Substitutions in a minibinder against a RinA family phage transcriptional activator

The binder covers a mostly helical surface of its target, a RinA family phage transcriptional activator from Carnobacteriaceae. Nonpolar side chains lie there among polar and charged ones, with loops at the edges. The binder is an 83-residue design with three helices.

Target sequence: MRKGTYSFIEQTLLDYNEIDKHIKNRVEEITYPVSIPDDNIGGSSAGTISNPTERLAVTIIDDMLISNLNRTKNVVDEVLEGLEPDARKVIYLYYIDSPRKYTWTGVALESNFSESYCRKIRNVVFEKIAKKLGMPI

Starting binder: SLEVQLELLMALAQQLLAQILEIRRRRRRGGEEEEKRLSYLFFNVISYYLHIVEQYAEATGDEAAAREYRRQADAAVDAFDSN

Predicted complex (target, then binder):
Amino acid sequence: MRKGTYSFIEQTLLDYNEIDKHIKNRVEEITYPVSIPDDNIGGSSAGTISNPTERLAVTIIDDMLISNLNRTKNVVDEVLEGLEPDARKVIYLYYIDSPRKYTWTGVALESNFSESYCRKIRNVVFEKIAKKLGMPI
Amino acid sequence: SLEVQLELLMALAQQLLAQILEIRRRRRRGGEEEEKRLSYLFFNVISYYLHIVEQYAEATGDEAAAREYRRQADAAVDAFDSN
């Protein structure tokens, strides 16, 4: 698997619980544009957008990224739902329940699998996610 | 149109790639965090771009154009991985 594709999937899994928060917060931002007057509080010193074309381009990019986060989460959900419960536990222990807490040795101990088998599960899951996303493998 | 979306997404991907490669060239302290953030964003854009290419192929039947769009994404990822 390409290094960049692997890293993207890994970061997506590490952020799995935050994806819903990101989507929820962004939807609120979109639903509030009418309640935010144009330039009344131009006191935002950071990230000032000086013209309508540039502001529209930023909005379009943000909407595209939120849409892709939702699509990516749905792909991850589908792949995880398709796993045997014991295999799913391996992925949840390492990436989702307590991200960055366990080593693969720790996951193996908690799941009663060998470390090698846990890494095989990860590799299979990553390939399934990459294929469903259409990412370069 | 889907063609406009594809052009915007690839332009964004190329801008992100240029920033990532510049960070790698400079090797500044603290650049790893920014590079990781930009890299995640870059692949998010590439992923969505390829999703839109799929929609474009289904909508138009223009498989030659779809192959060219995919080639551009492959080239961008190759440049990311090779540098």
């Amino acid at each position: 698997m390409r290094k960049g594709t692997y890293s993207f999937i890994e970061q997506t899994l590490l952020d799995y619980n935050e994806i819903d928060k990101h989507i929820k917060n962004r939807v609120e931002e979109i639903t509030y544009p009418v309640s935010i007057p144009d330039d009344n509080i131009g006191g935002s010193s950071a990230g000032t957008i000086s013209n309508p074309t540039e502001r529209l381009a930023v909005t379009i990019i943000d909407d595209m990224l939120i849409s892709n986060l939702n699509r990516t989460k749905n792909v991850v959900d589908e792949v995880l739902e398709g796993l045997e419960p014991d295999a799913r536990k391996v992925i949840y222990l390492y990436y989702i329940d307590s991200p960055r807490k366990y080593t693969w040795t720790g996951v193996a101990l908690e799941s009663n699998f060998s470390e090698s088998y846990c890494r095989k599960i990860r590799n299979v899951v990553f390939e399934k996610i990459a294929k469903k996303l259409g990412m370069p493998i | 149109s889907l063609e406009v979306q594809l052009e915007l997404l690839m332009a964004l991907a190329q801008q992100l790639l240029a920033q990532i490669l510049e960070i790698r060239r400079r090797r500044r302290r603290g650049g790893e965090e920014e590079e990781k953030r930009l890299s995640y964003l870059f692949f998010n854009v590439i992923s969505y771009y390829l999703h839109i290419v799929e929609q474009y192929a289904e909508a138009t039947g223009d498989e030659a154009a779809a192959r060219e769009y995919r080639r551009q994404a492959d080239a961008a990822v190759d440049a990311f991985d090779s540098n």

All structures and outcomes here are predictions from modelling, not measurements. Each variant is compared with the parent, the best design so far, and substitutions always refer to the binder.

1. Do V77E and D78R, in helix 3, favour or disfavour binding? Result: They are predicted to disfavour it strongly. In the parent, Val77 packs against target Arg2 and Asp78 forms a salt bridge with it. The variant cannot be placed reliably. Reversing the charge at 78 may repel Arg2, though Glu77 could also contribute.

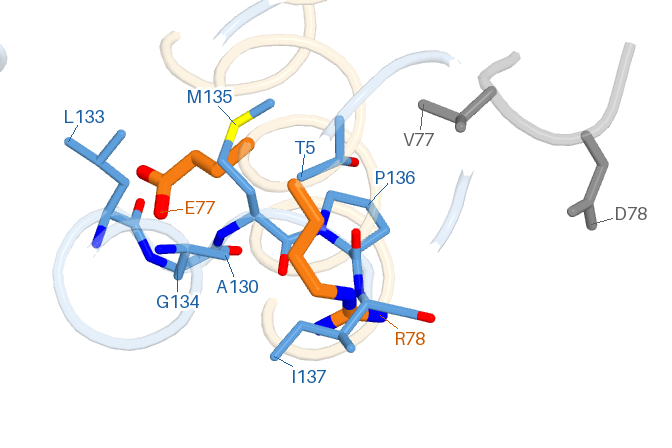
V77E and D78R overlaid on the parent's pose near target Met135 and Pro136, with old side chains gray, new ones orange and target residues blue. Throughout, dashed lines are the polar contacts of just the one model drawn; the text follows the consensus of the predictions, so the two can differ.

2. Do Y40E and D78E make a weaker binder? Result: Yes, the prediction is weaker. Tyr40, in helix 2, rests on target Phe8 and Gln11 and hydrogen-bonds to Thr12. Glu40 gives this up and puts negative charge near target Asp15. Glu78 keeps the bridge to target Arg2, so position 40 is the likelier cause.

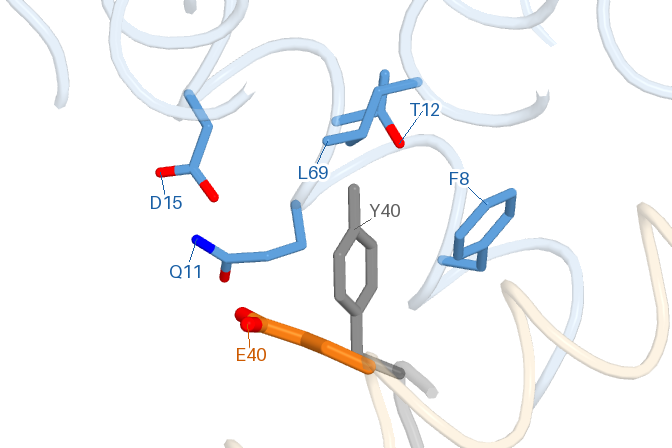
Y40E with target Phe8, Gln11, Thr12 and Asp15.

3. How would binding shift with L12M and D78E? Result: Predicted binding hardly moves. In helix 1, Met12 touches target Ile61 as leucine does. Glu78 still pairs with target Arg2, now joined by binder Asp81. Both substitutions preserve the chemistry of their sites.

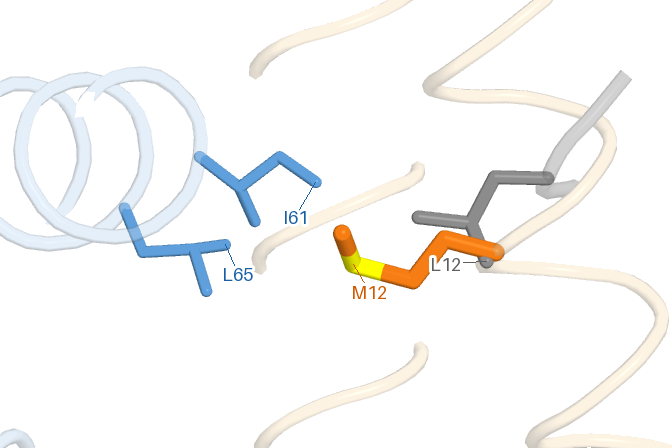
L12M with target Ile61 and Leu65.

4. Do L9V and N44R reduce affinity? Result: Yes, predicted affinity falls sharply, and no dependable pose emerges. The parent's Leu9 meets target Met64, while Asn44 sits against target Phe8 and Leu65 and hydrogen-bonds to Asn68. A long, charged arginine may fit this largely nonpolar site poorly, and valine may fall short of Met64.

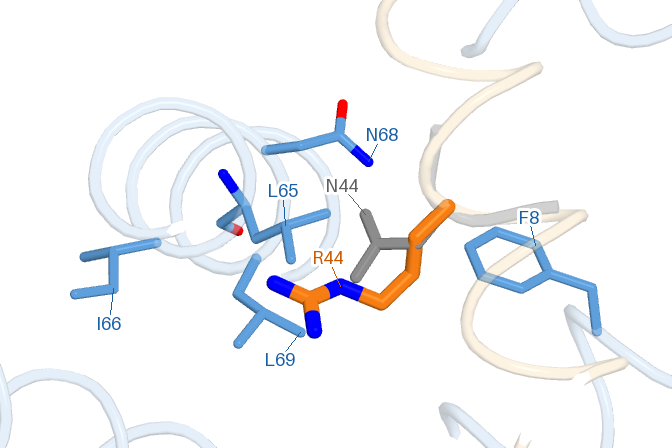
N44R overlaid on the parent's pose, with target Phe8, Leu65 and Asn68.

5. What do E34S and N44S do to recognition of the target? Result: Modelled recognition improves, and this variant becomes the parent. Position 34 makes no lasting contact with either side chain. Ser44 loses asparagine's packing, keeping only a backbone hydrogen bond with target Asn68. The binder shifts: its Leu16 replaces Leu12 against target Ile61, and its Asp81 pairs with target Arg2. The local contacts alone do not explain the gain.

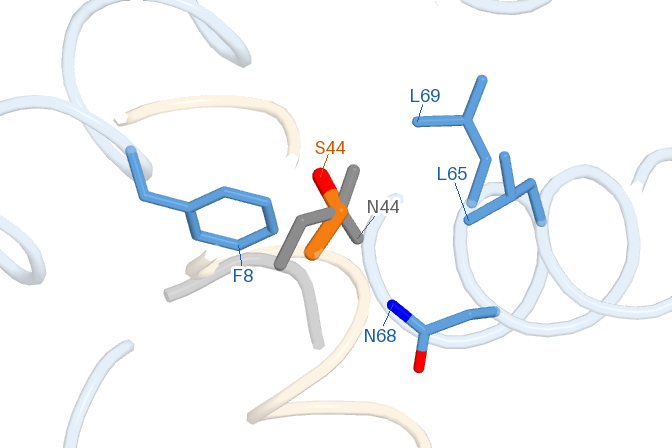
N44S with target Phe8, Leu65 and Asn68.

6. Do Y40F and S44L help or hinder binding? Result: They are predicted to help, and both are carried forward. Phe40 loses the hydrogen bond to target Thr12 but holds Phe8, Gln11 and His22 and adds Arg26 and Leu69. Leu44 packs against target Phe8, Leu65, Asn68 and Leu69, which serine does not. Together they probably bury enough nonpolar surface to outweigh the hydrogen bonds lost here and nearby.

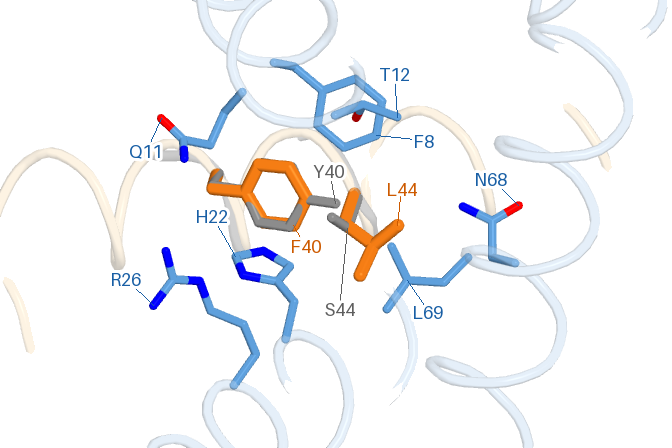
Y40F and S44L with target Phe8, Gln11, Asn68 and Leu69.

7. Is the binder weaker with R27Y, R37D and L50T? Result: Not weaker, just about equivalent in the model. Loop position 27 stays free of steady contacts. In helix 2, replacing Arg37 removes both a salt bridge to target Glu29 and a like-charge encounter with Arg26. Thr50 turns a glancing contact into a hydrogen bond with the backbone of target Gly134. Gains and losses may cancel, and the parent stays.

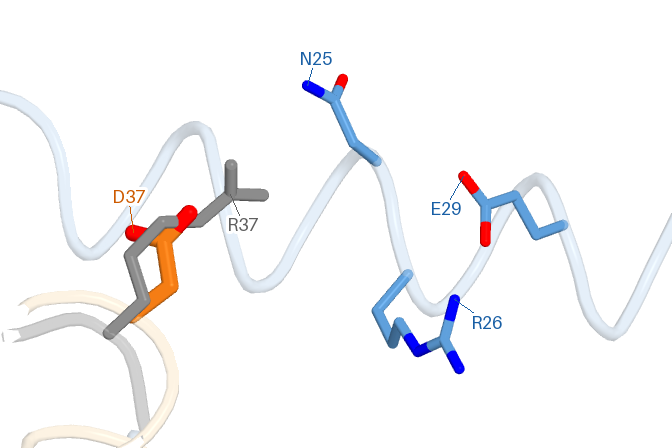
R37D with target Asn25, Arg26 and Glu29.

8. Which way would binding move with L16M, F40I and S47F? Result: It is expected to weaken greatly, with no trustworthy pose. The parent's Leu16 touches target Ile61, and its Phe40 spreads across the Phe8 patch. Its small Ser47 fits among target Asn68, Arg71 and Met135, where a ring might clash. The three effects cannot be separated.

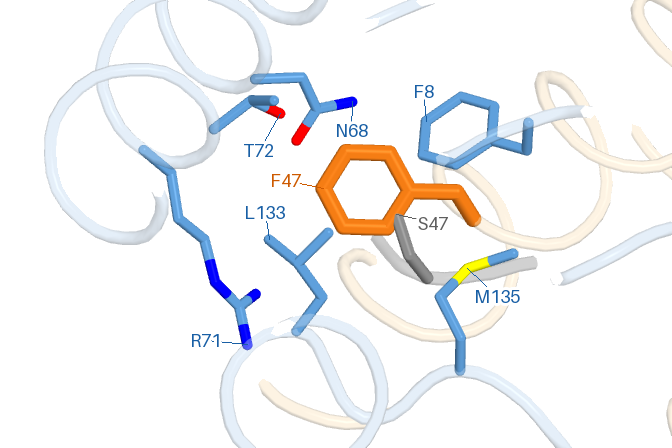
S47F with target Asn68, Arg71 and Met135.

9. Do R27V, F40L and L44H lower affinity? Result: No, computed affinity is about the same, and the parent stands. Val27, like arginine, makes no stable contact. Leu40 covers less than phenylalanine, reaching only target Ser7 and Gln11. His44 keeps leucine's packing and hydrogen-bonds to target Asn68 and the Leu65 backbone, perhaps compensating.

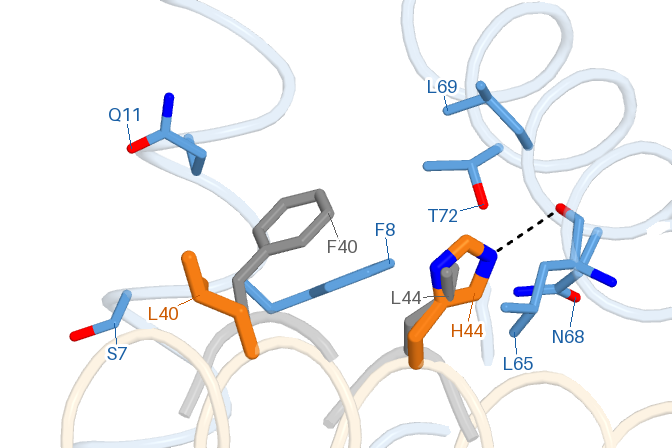
L44H and F40L with target Phe8, Gln11, Leu65 and Asn68.

10. How well is the target recognised after I23K, L41I and F43R? Result: Predicted recognition suffers badly, and the model finds no convincing placement. In the parent, Ile23 contacts target Pro33, Leu41 contacts Ile30, and Phe43 lies on Gly4, Phe8 and Met135. Putting charge into two nonpolar contacts is a plausible cause.

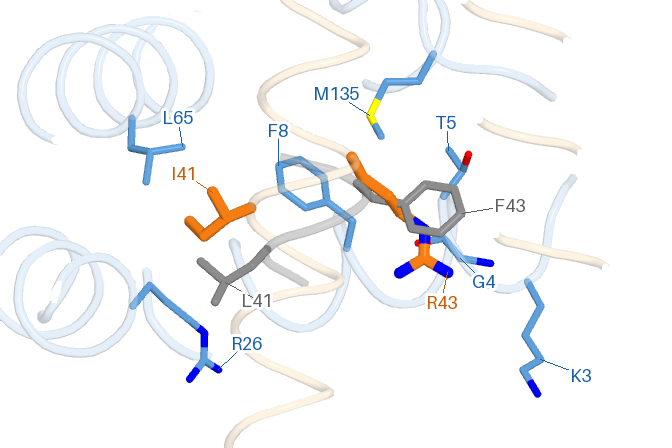
F43R and L41I overlaid on the parent's pose, with target Gly4, Phe8, Arg26 and Met135.

11. Do Y48R and F80Y work for or against binding? Result: Heavily against, by prediction. Tyr48, in helix 2, covers target Met64 and Asn68. Arg48 keeps Asn68 and hydrogen-bonds to target Ser67 but leaves Met64, and the pose shifts. Tyr80 grazes target Gly4, where phenylalanine has no steady contact. The new hydrogen bond seems a poor trade for the ring's packing.

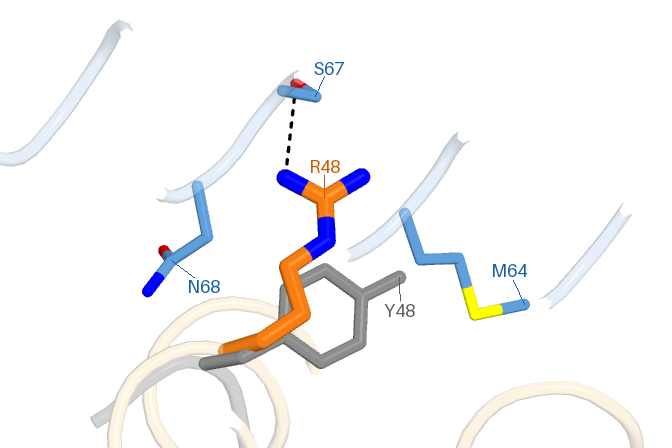
Y48R with target Met64, Ser67 and Asn68.

12. Do A13V, F43T and Y48A give a weaker binder? Result: Yes, a much weaker one in the model. Val13 meets target Met64 more fully than alanine, but Thr43 retains only target Phe8, losing Gly4 and Met135. Ala48 keeps tyrosine's neighbours with far less surface, and binder Phe40 loses target Leu69. Removing two rings probably leaves the interface underfilled.

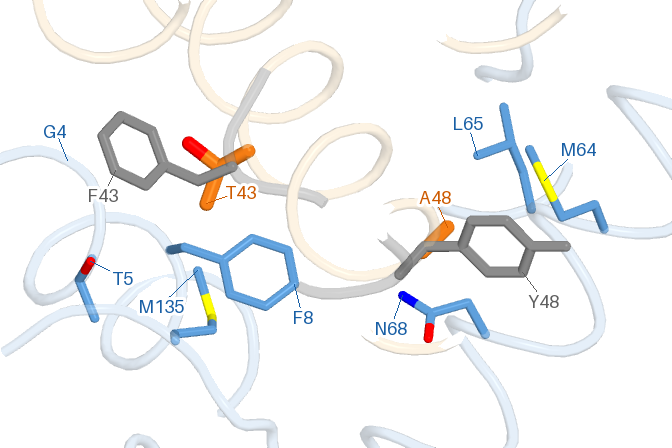
F43T and Y48A with target Gly4, Phe8, Met64 and Asn68.

13. How would binding respond to F43T and H51Y? Result: It is predicted to weaken severely, and the pose is too uncertain to read. The parent's His51 lies against target Arg71, and tyrosine may crowd it. Thr43 appears in both this loss and the previous one, which casts suspicion on it without isolating it.

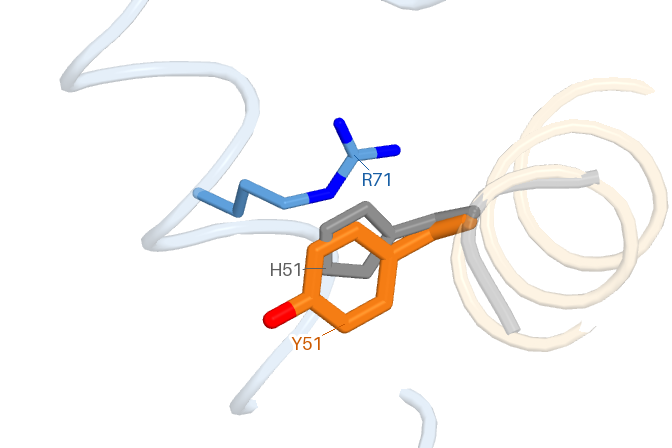
H51Y overlaid on the parent's pose, with target Arg71.

14. Do L41D and D74V reduce affinity? Result: No, they raise predicted affinity, giving a new parent. Asp41 trades leucine's contact with target Ile30 for a salt bridge to Arg26. In helix 3, Val74 packs on target Pro136, where aspartate has no steady partner. Binder Arg70 also gains a hydrogen bond to the backbone of target Gly134. Each substitution suits its neighbour, so either may contribute.

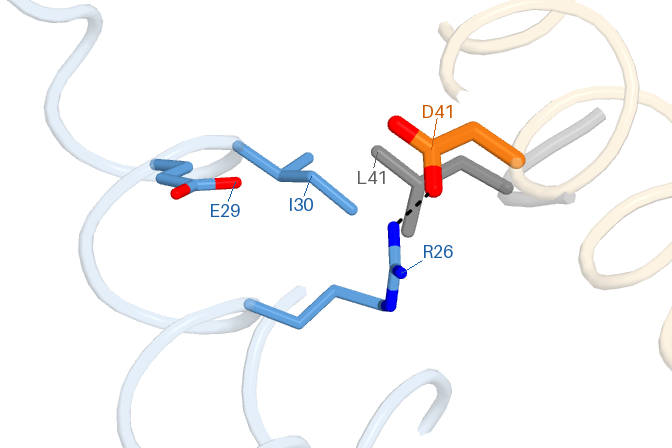
L41D with target Arg26, Glu29 and Ile30.

15. What is the effect of L12Y and F43L on recognition? Result: Modelled recognition suffers, so the parent stays. Tyr12 keeps leucine's contact with target Ile60 and adds Met64. Leu43 keeps target Gly4, Phe8 and Met135 but loses Thr5. These modest changes do not clearly explain the decline.

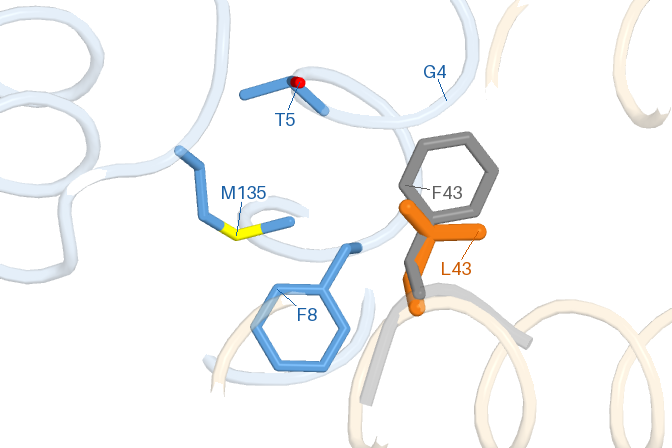
F43L with target Gly4, Thr5, Phe8 and Met135.

16. Do L12Y, F43L and V45A favour or disfavour binding? Result: They are predicted to favour it, and all three are kept. Position 12 moves from target Ile60 to Ile61 and Leu65, while Leu43 holds only Gly4 and Phe8. Binder Gln5 and Leu9 reach target Met64, and His51 takes over from Ser47 in hydrogen-bonding to target Arg71. Only V45A separates this variant from the previous one, so it makes the difference in this background. Like valine, Ala45 merely brushes target Leu65; its smaller size may let helix 1 settle differently.

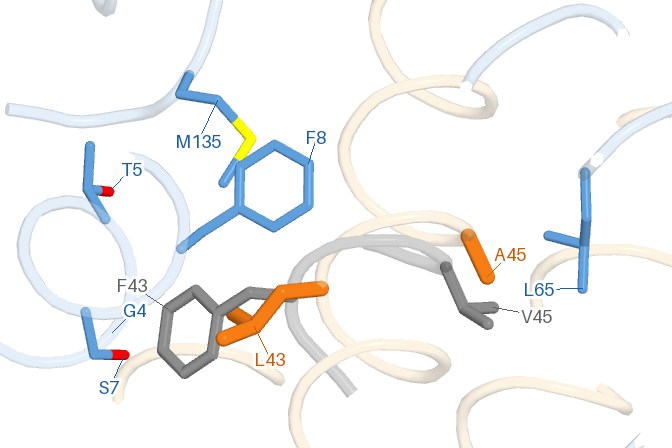
F43L and V45A with target Gly4, Phe8 and Leu65.

Variant 16 is the best design overall, with a confidently modelled interface and far better predicted binding than the start. It carries L12Y, E34S, Y40F, L41D, F43L, N44L, V45A and D74V.

Final binder: SLEVQLELLMAYAQQLLAQILEIRRRRRRGGEESEKRLSFDFLLAISYYLHIVEQYAEATGDEAAAREYRRQAVAAVDAFDSN

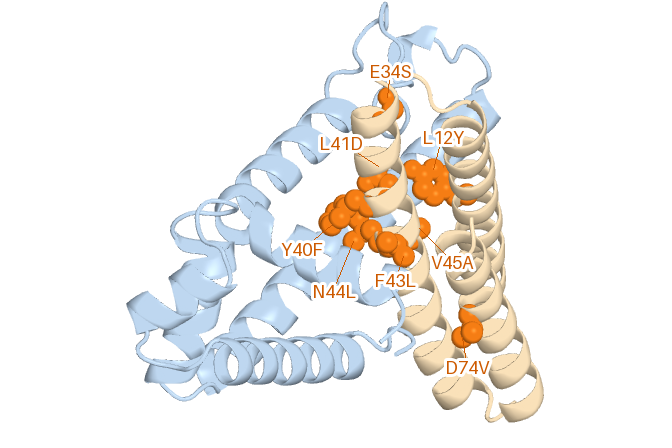
The whole final complex, with the target pale blue, the binder pale orange and side chains that differ from the start as orange spheres.

The predictions favour a well-filled, mostly nonpolar helix 2 against target Phe8, Leu65 and Leu69: phenylalanine at binder position 40, leucine at 44 (histidine appears tolerated), and phenylalanine or leucine at 43. In the best design, Leu43 and Tyr12 come with a small Ala45. Binder Leu9 and Tyr48 cover target Met64, while Ser47 and His51 hydrogen-bond to target Asn68 and Arg71. Around this core, the models favour acids at 41 and 78, facing target Arg26 and Arg2, and valine at 74 against target Pro136.

They argue against an acid at 40, arginine at 43, 44, 48 or 78, a bulky ring at 47, and shrinking 43 to threonine or 48 to alanine. Each of these is tested only alongside other substitutions, so the individual warnings remain inferences.